Side-Chain Replacements in a Minibinder for a Hemerythrin Domain Protein

The target was a hemerythrin HHE cation binding domain-containing protein from Actinomycetes, and the starting design was a 63-residue minibinder.

Target sequence: MTGTNVPTRRDANVEADTDAALLAIRAHHAALDHDLGNRVADVLAVVGQRHSPAGVPAIVGDTLTAWRALLTFLLDELLPHAAAEERTLYPAAAEDPHTAALVQAMVDEHRTLTELVGELKNVTDPLALATTATAVRILFTIHVHKENEYLLPALHRSGTDIAALLSSTHRLLTGGQHNDNPGDHRDEH

Starting design: MSEVERFVELARRVYRERYGEDSEISEEDLEELVRLYKLLVAGGFNPSPEELEEAIKVYLEMR

The predicted pose of the binder on its target:
């Protein structure tokens, strides 16, 4: 049974797989947004602290803790997620005339995000630390809103196999394609 | 000497006191310590030499 000319090949099984993939993508975005919000809030709390009863050494310790936690999250989780999207989800969106312009704008947002992370690594001023961390926070929130509410629904309406794209994204984030180098970066911890 | 250079010299001294006179602090650690020093000064803390020494010790414990 080859079901010739079946416009509903995107039948109940494909629809169920797509619904599960959309839910998983939204849940992952929510987890990233939550984690980013926490790291940025911790940085802002340190910057806003004008007094420390324990003095300058305590301020250094608190600053290192918050700053490193934010940078580690950005470098090890957030930016790799963005890079995986550019290799999987975004090429599919670029082929669709209804989403091509949107995805180009979203690629530009990934570049801006990367630039802001670079500024965070080298900041030497508390105001710049606070404003740059806040810019990252707001940019990501706006960016994820566009993915969840505009990009993914448009790809869904066009018949894109979102479950296959999610599977490809997961493989990239686990490093299963090329990276059996045990000495440098481990994302299986 | 500039204030940053004095701080770097202090960091090298604290490092050698902790790890031995033949030890040398990495350039990466120095760069991070200098950023922390600049953050403190720009934040208006005006740290004393004793406070800077203790801050370096905190950094070395946490790296």
């Amino acid at each position: 049974m080859t079901g010739t000319n079946v416009p509903t090949r995107r039948d109940a099984n494909v629809e169920a797989d797509t619904d599960a993939a959309l839910l998983a993508i939204r849940a992952h975005h929510a987890a990233l947004d939550h984690d980013l919000g926490n790291r940025v809030a911790d940085v802002l709390a340190v910057v806003g602290q004008r007094h420390s009863p324990a003095g300058v050494p305590a301020i250094v310790g608190d600053t290192l803790t918050a700053w490193r936690a934010l940078l580690t999250f950005l470098l090890d989780e957030l930016l790799p997620h963005a890079a995986a999207e550019e290799r999987t989800l975004y090429p599919a969106a670029a082929e669709d005339p209804h989403t091509a312009a949107l995805v180009q704008a979203m690629v530009d947002e990934h570049r801006t995000l990367t630039e802001l992370v670079g500024e965070l690594k080298n900041v030497t001023d508390p105001l710049a630390l606070a404003t740059t961390a806040t810019a990252v926070r707001i940019l990501f929130t706006i960016h994820v809103h566009k993915e969840n509410e505009y990009l993914l629904p448009a790809l869904h309406r066009s018949g894109t196999d979102i479950a296959a794209l999610l599977s490809s994204t997961h493989r990239l984030l686990t490093g299963g394609q090329h990276n059996d180098n045990p000495g440098d970066h481990r994302d299986e911890h | 000497m500039s204030e940053v250079e004095r701080f770097v010299e202090l960091a090298r001294r604290v490092y050698r006191e902790r790890y031995g006179e033949d030890s040398e602090i990495s350039e990466e650690d120095l760069e991070e310590l200098v950023r922390l020093y600049k953050l403190l000064v720009a934040g208006g803390f005006n740290p004393s030499p004793e406070e800077l020494e203790e801050a370096i010790k905190v950094y070395l414990e946490m790296r």

The binder's second and third helices, with their connecting loop, lay against a largely nonpolar, helical stretch of the target from Val56 to Arg68. The second helix also reached target residues Lys121 to Pro126. All structures and binding changes described here were computed, not measured. Each step made one replacement in the binder and was compared with the parent sequence, the best design up to that point.

1. Phenylalanine was put in place of Leu36, a second-helix residue resting on target Leu64. A first look suggested much weaker predicted binding. The model could not place the variant reliably, perhaps because the rigid ring did not fit the space leucine had occupied.

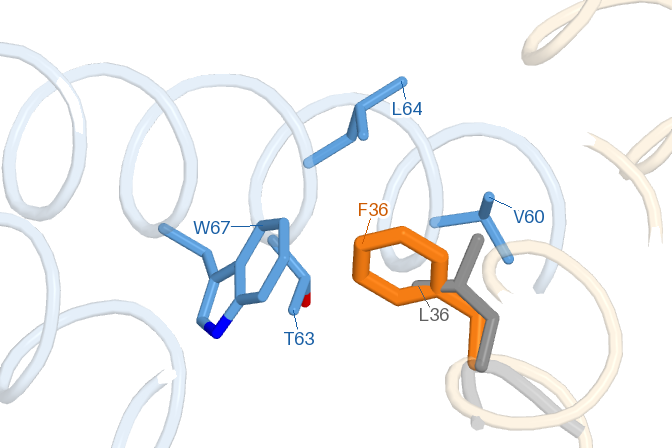
Phenylalanine in place of Leu36 (old side chain gray, new one orange), with target Val60, Thr63, Leu64 and Trp67 in blue. In every panel, a dashed line is a polar contact in that particular model; the text counts only contacts that most of the models share.

2. Tyrosine took the place of Phe45, a loop residue touching target Ile59. Predicted affinity was similar to that of the parent sequence. Tyrosine kept that contact, reached target Val56 and Arg50, and hydrogen-bonded to the Arg50 backbone, but these additions brought no evident advantage.

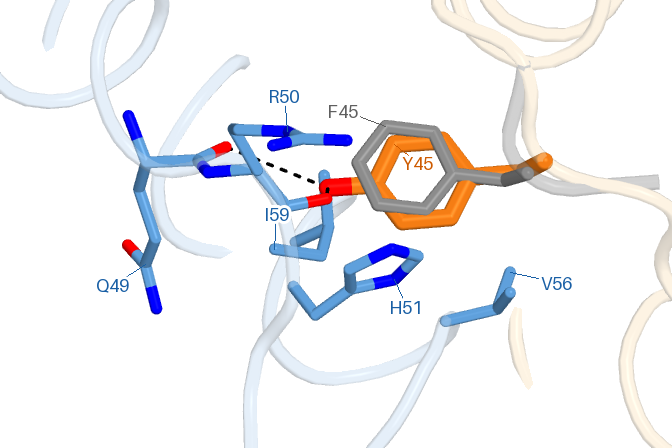
Tyrosine in place of Phe45, with target Arg50, Val56 and Ile59.

3. Asparagine replaced Gly43, which ended the second helix and grazed target Arg50 and Pro126. The modelled effect on binding was detrimental. Although asparagine lay against Pro126, the helix end may have needed glycine's small size or backbone freedom.

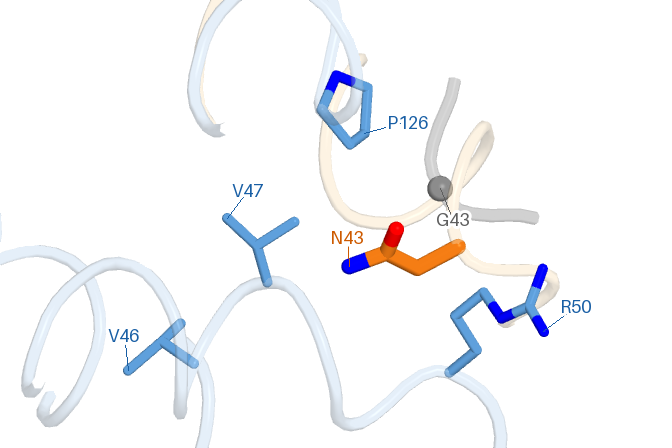
Asparagine in place of Gly43, with target Arg50 and Pro126.

4. Methionine was put in place of Leu39, which met target Thr124, Asp125 and Pro126 from the second helix. This seemed to help predicted binding, and the variant became the parent sequence. Methionine kept those neighbors and added target Trp67, Val123 and Leu129, while its backbone hydrogen-bonded to that of Thr124. The longer, flexible side chain probably filled a nonpolar recess more completely.

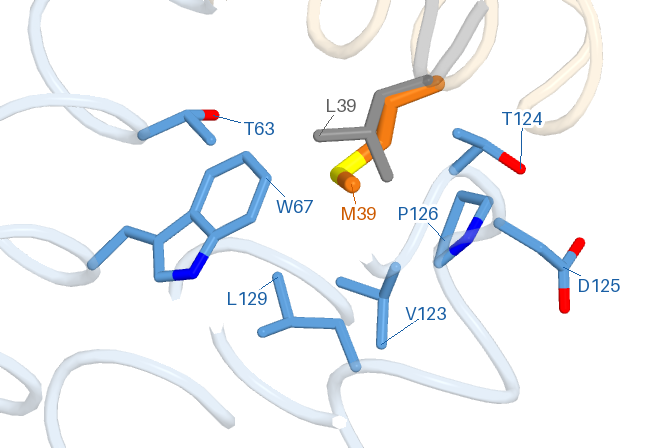
Methionine in place of Leu39, with target Trp67, Val123 to Pro126, and Leu129.

5. Tyrosine replaced Ala55, which faced target Val60 from the third helix. Computed affinity fell far below that of the parent sequence. No dependable binding arrangement emerged, suggesting that a gap suited to a methyl group could not hold a ring.

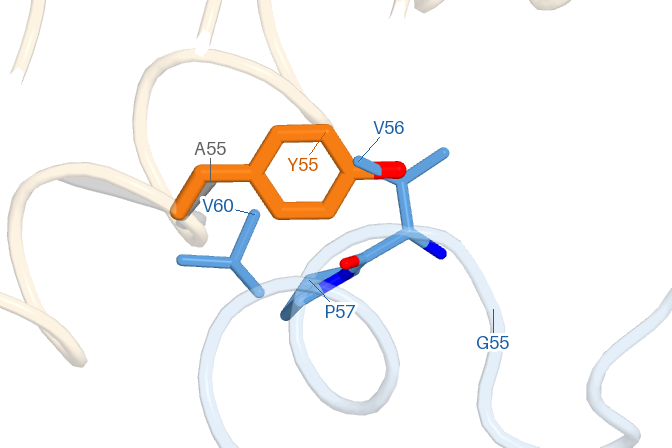
Tyrosine in place of Ala55, laid onto the earlier pose near target Val56, Pro57 and Val60.

6. Threonine took the place of Glu51, a third-helix residue lying against target Val56. The predicted effect on binding was strongly detrimental. The binder's position became uncertain, which that one contact did not readily explain. Threonine, being short and branched near the backbone, may have supported the helix poorly.

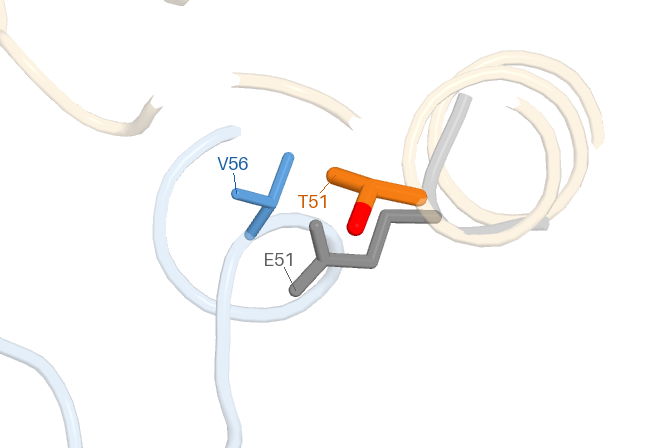
Threonine in place of Glu51, laid onto the earlier pose beside target Val56.

7. Tyrosine in place of Phe45, the loop's contact with target Ile59, was tried again, now alongside Met39. It appeared neutral for predicted binding. The hydrogen bond to the target's Arg50 backbone returned, with packing against Val56 and Ile59, again apparently adding little.

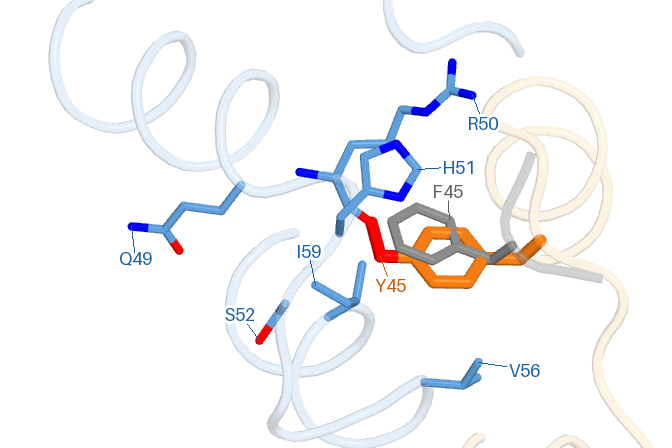
Tyrosine in place of Phe45 in the Met39 design, with target Arg50, Val56 and Ile59.

8. Phenylalanine replaced Glu32, which formed a salt bridge from the second helix to target Arg68. Modelled affinity was much lower. The ring settled against target Leu64 and Trp67, but the salt bridge disappeared. Binder Arg35 and Leu36 also lost Trp67, although Leu36 gained target Val60, and binder Met62 lost its backbone hydrogen bond to Arg68. Removing the charge pair and disturbing these neighbors probably outweighed the new packing.

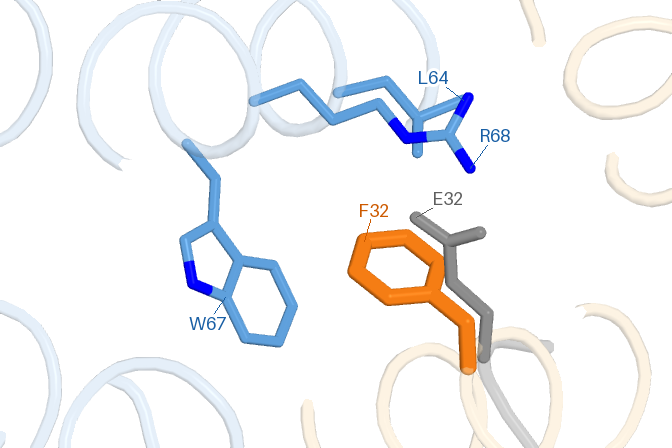
Phenylalanine in place of Glu32, with target Leu64, Trp67 and Arg68.

9. Glutamate was put in place of Val58, which rested on target Pro57 from the third helix. The computed effect on binding was neutral. Glutamate only brushed target Pro57 and Gly61, while binder Glu32 gained contact with target Leu64. Close packing at position 58 thus seemed dispensable in this variant.

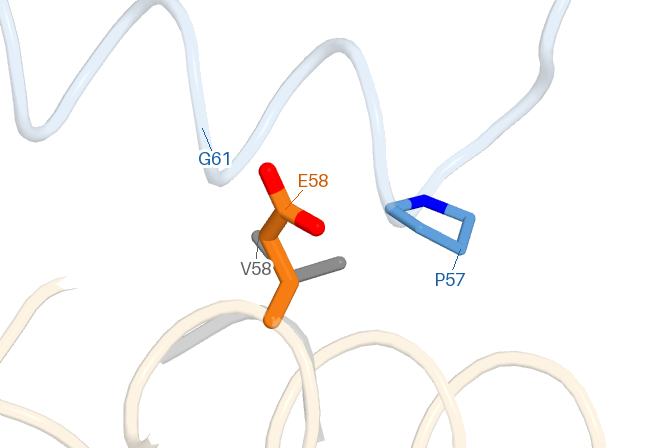
Glutamate in place of Val58, with target Pro57 and Gly61.

10. Methionine took the place of Phe45, the loop residue against target Ile59. Predicted binding seemed essentially unchanged. Methionine preserved the contact, suggesting that a sizable nonpolar group sufficed, whether aromatic or not.

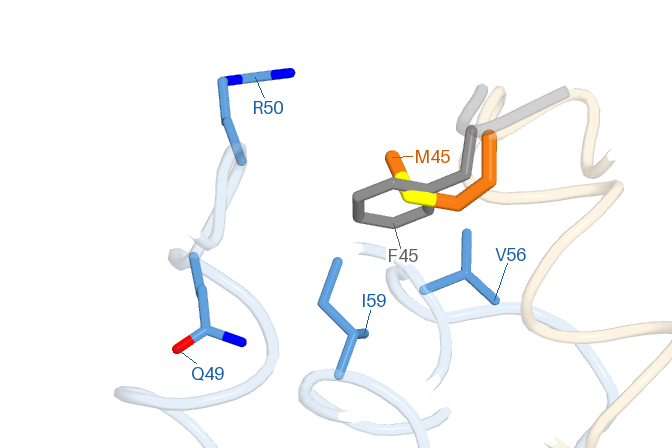
Methionine in place of Phe45, with target Arg50, Val56 and Ile59.

11. Lysine replaced Met62, which touched target Gly61 and Leu64 from the end of the third helix and hydrogen-bonded through its backbone to Arg68. Predicted affinity was higher, and this variant became the parent sequence. Lysine kept the Gly61 contact and backbone bond, gave up Leu64, and hydrogen-bonded to target Thr65; binder Leu36 gained target Thr63. A long side chain with a positively charged tip may have suited this partly polar edge.

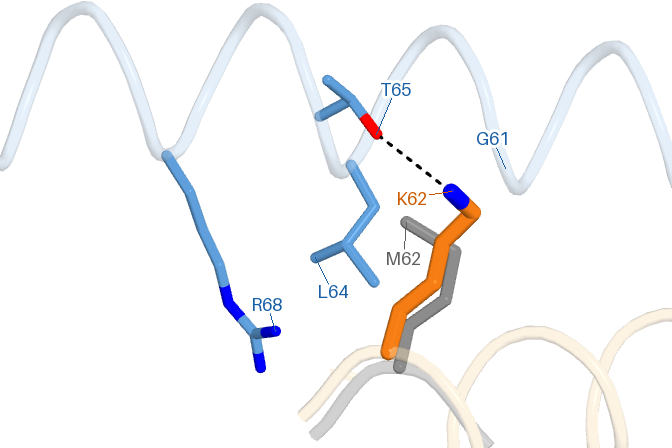
Lysine in place of Met62, with target Gly61, Leu64, Thr65 and Arg68.

12. Glutamate was put in place of Met39, which nestled among target Trp67, Val123 to Pro126, and Leu129. The effect on modelled binding was severely detrimental. No trustworthy complex was obtained, plausibly because a negative charge was costly to bury among nonpolar groups and near target Asp125.

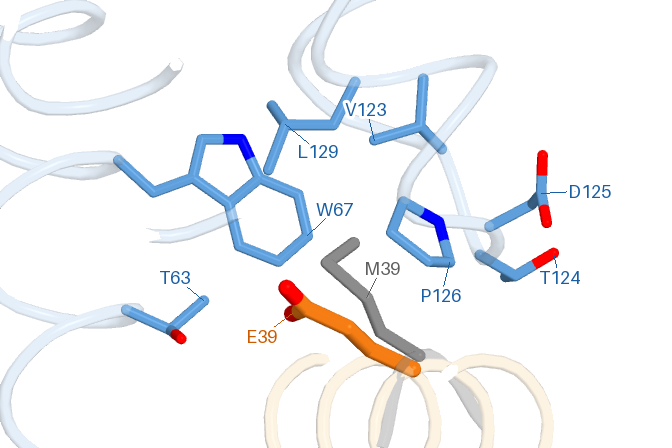
Glutamate in place of Met39, laid onto the earlier pose among target Trp67, Val123 to Pro126, and Leu129.

13. Valine replaced Leu40, a second-helix residue touching target Val56 and Val60. The change looked neutral for predicted binding. Valine reached only Val56. Binder Glu51 lost Val56 and Lys62 lost its backbone bond to target Arg68, but binder Phe45 gained Val56 and Ala55 gained target Pro57, so local repacking may have compensated.

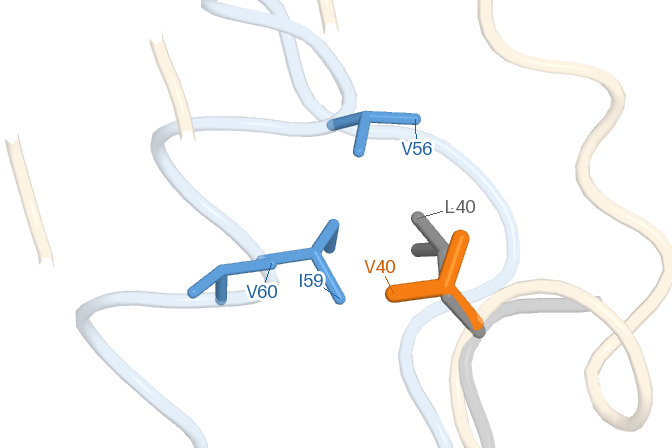
Valine in place of Leu40, with target Val56, Ile59 and Val60.

14. Leucine took the place of Arg63, the binder's last residue, which only skimmed target Arg68. Computed affinity rose, and the variant became the parent sequence. Leucine made equally little contact, so packing did not explain the gain. Relief of repulsion between the two arginines was one possibility.

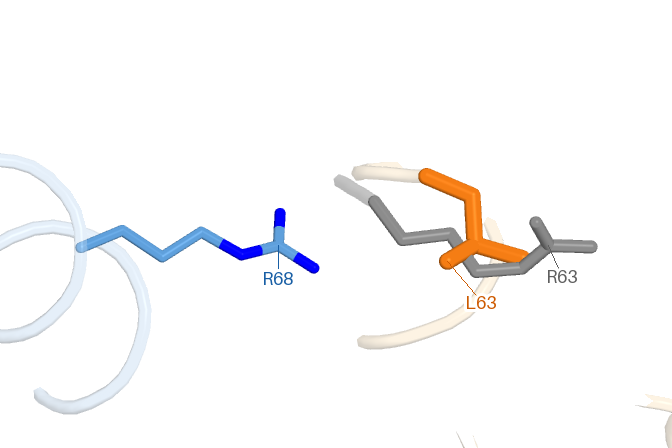
Leucine in place of Arg63, with target Arg68.

15. Glycine replaced Ala42, which lay against target Asp125 late in the second helix. The predicted effect on binding was unfavorable. Glycine merely grazed target Pro126, and binder Glu32 lost target Leu64, although the backbone of binder Gly43 gained a hydrogen bond to target Arg50. Alanine's methyl group probably supplied both packing and helix stability.

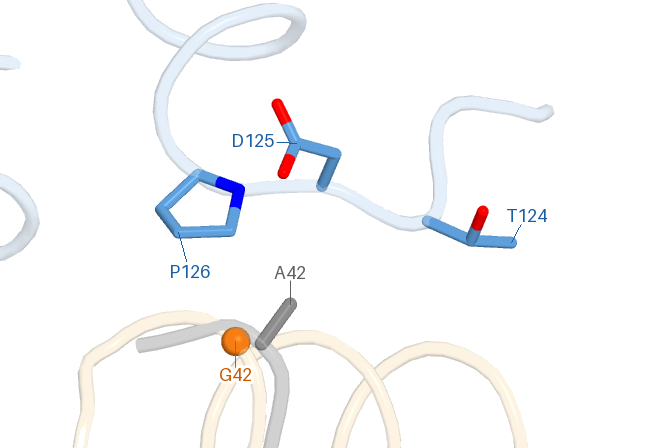
Glycine in place of Ala42, with target Thr124, Asp125 and Pro126.

16. Threonine was put in place of Val58, the third-helix neighbor of target Pro57. This seemed to hurt predicted binding. Threonine scarcely met target Pro57 and Gly61, and binder Lys62 lost its hydrogen bond to target Thr65. Because glutamate had been tolerated with equally sparse contact, lost packing alone was an unlikely cause. Threonine may have offered neither valine's nonpolar surface nor glutamate's preference for helices.

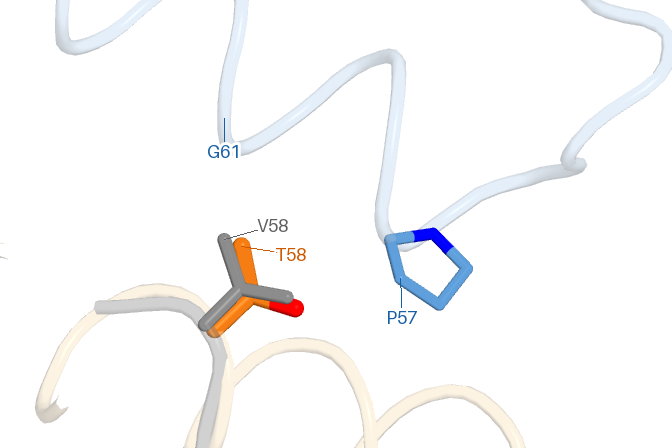
Threonine in place of Val58, with target Pro57 and Gly61.

17. Arginine replaced Lys62, which by then touched target Gly61 and Leu64 and hydrogen-bonded to Thr65 and, through its backbone, to Arg68. Modelled affinity was similar to that of the parent sequence, which was retained. Arginine kept everything except the Thr65 bond, suggesting that length and positive charge mattered more than that particular bond.

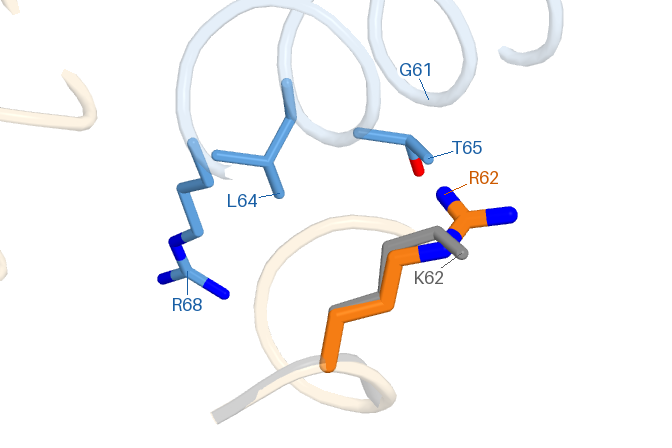
Arginine in place of Lys62, with target Gly61, Leu64, Thr65 and Arg68.

The best design carried methionine in place of Leu39, lysine in place of Met62 and leucine in place of Arg63. Its interface was modelled with confidence, and its predicted binding was far better than that of the starting design.

Final design: MSEVERFVELARRVYRERYGEDSEISEEDLEELVRLYKMLVAGGFNPSPEELEEAIKVYLEKL

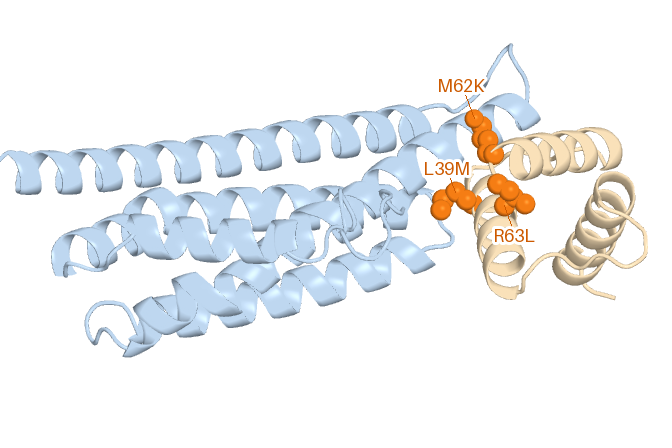
The final complex, with the target pale blue, the binder pale orange and the side chains that differ from the start as orange spheres.

For this target, the predictions favored a closely fitted nonpolar core: binder Met39 reaching toward target Trp67 and Leu129, Leu36 against target Leu64, and a small Ala55 against target Val60. Around it, they favored binder Glu32 paired with target Arg68, Glu51 beside target Val56, and compact Ala42 and Gly43. At the binder's end, lysine or arginine suited position 62, and leucine was preferred to arginine at 63. Position 45 accepted phenylalanine, tyrosine or methionine, position 40 leucine or valine, and position 58 valine or glutamate. The predictions disfavored aromatic rings at binder positions 32, 36 and 55, glutamate at 39, threonine at 51 or 58, glycine at 42 and asparagine at 43.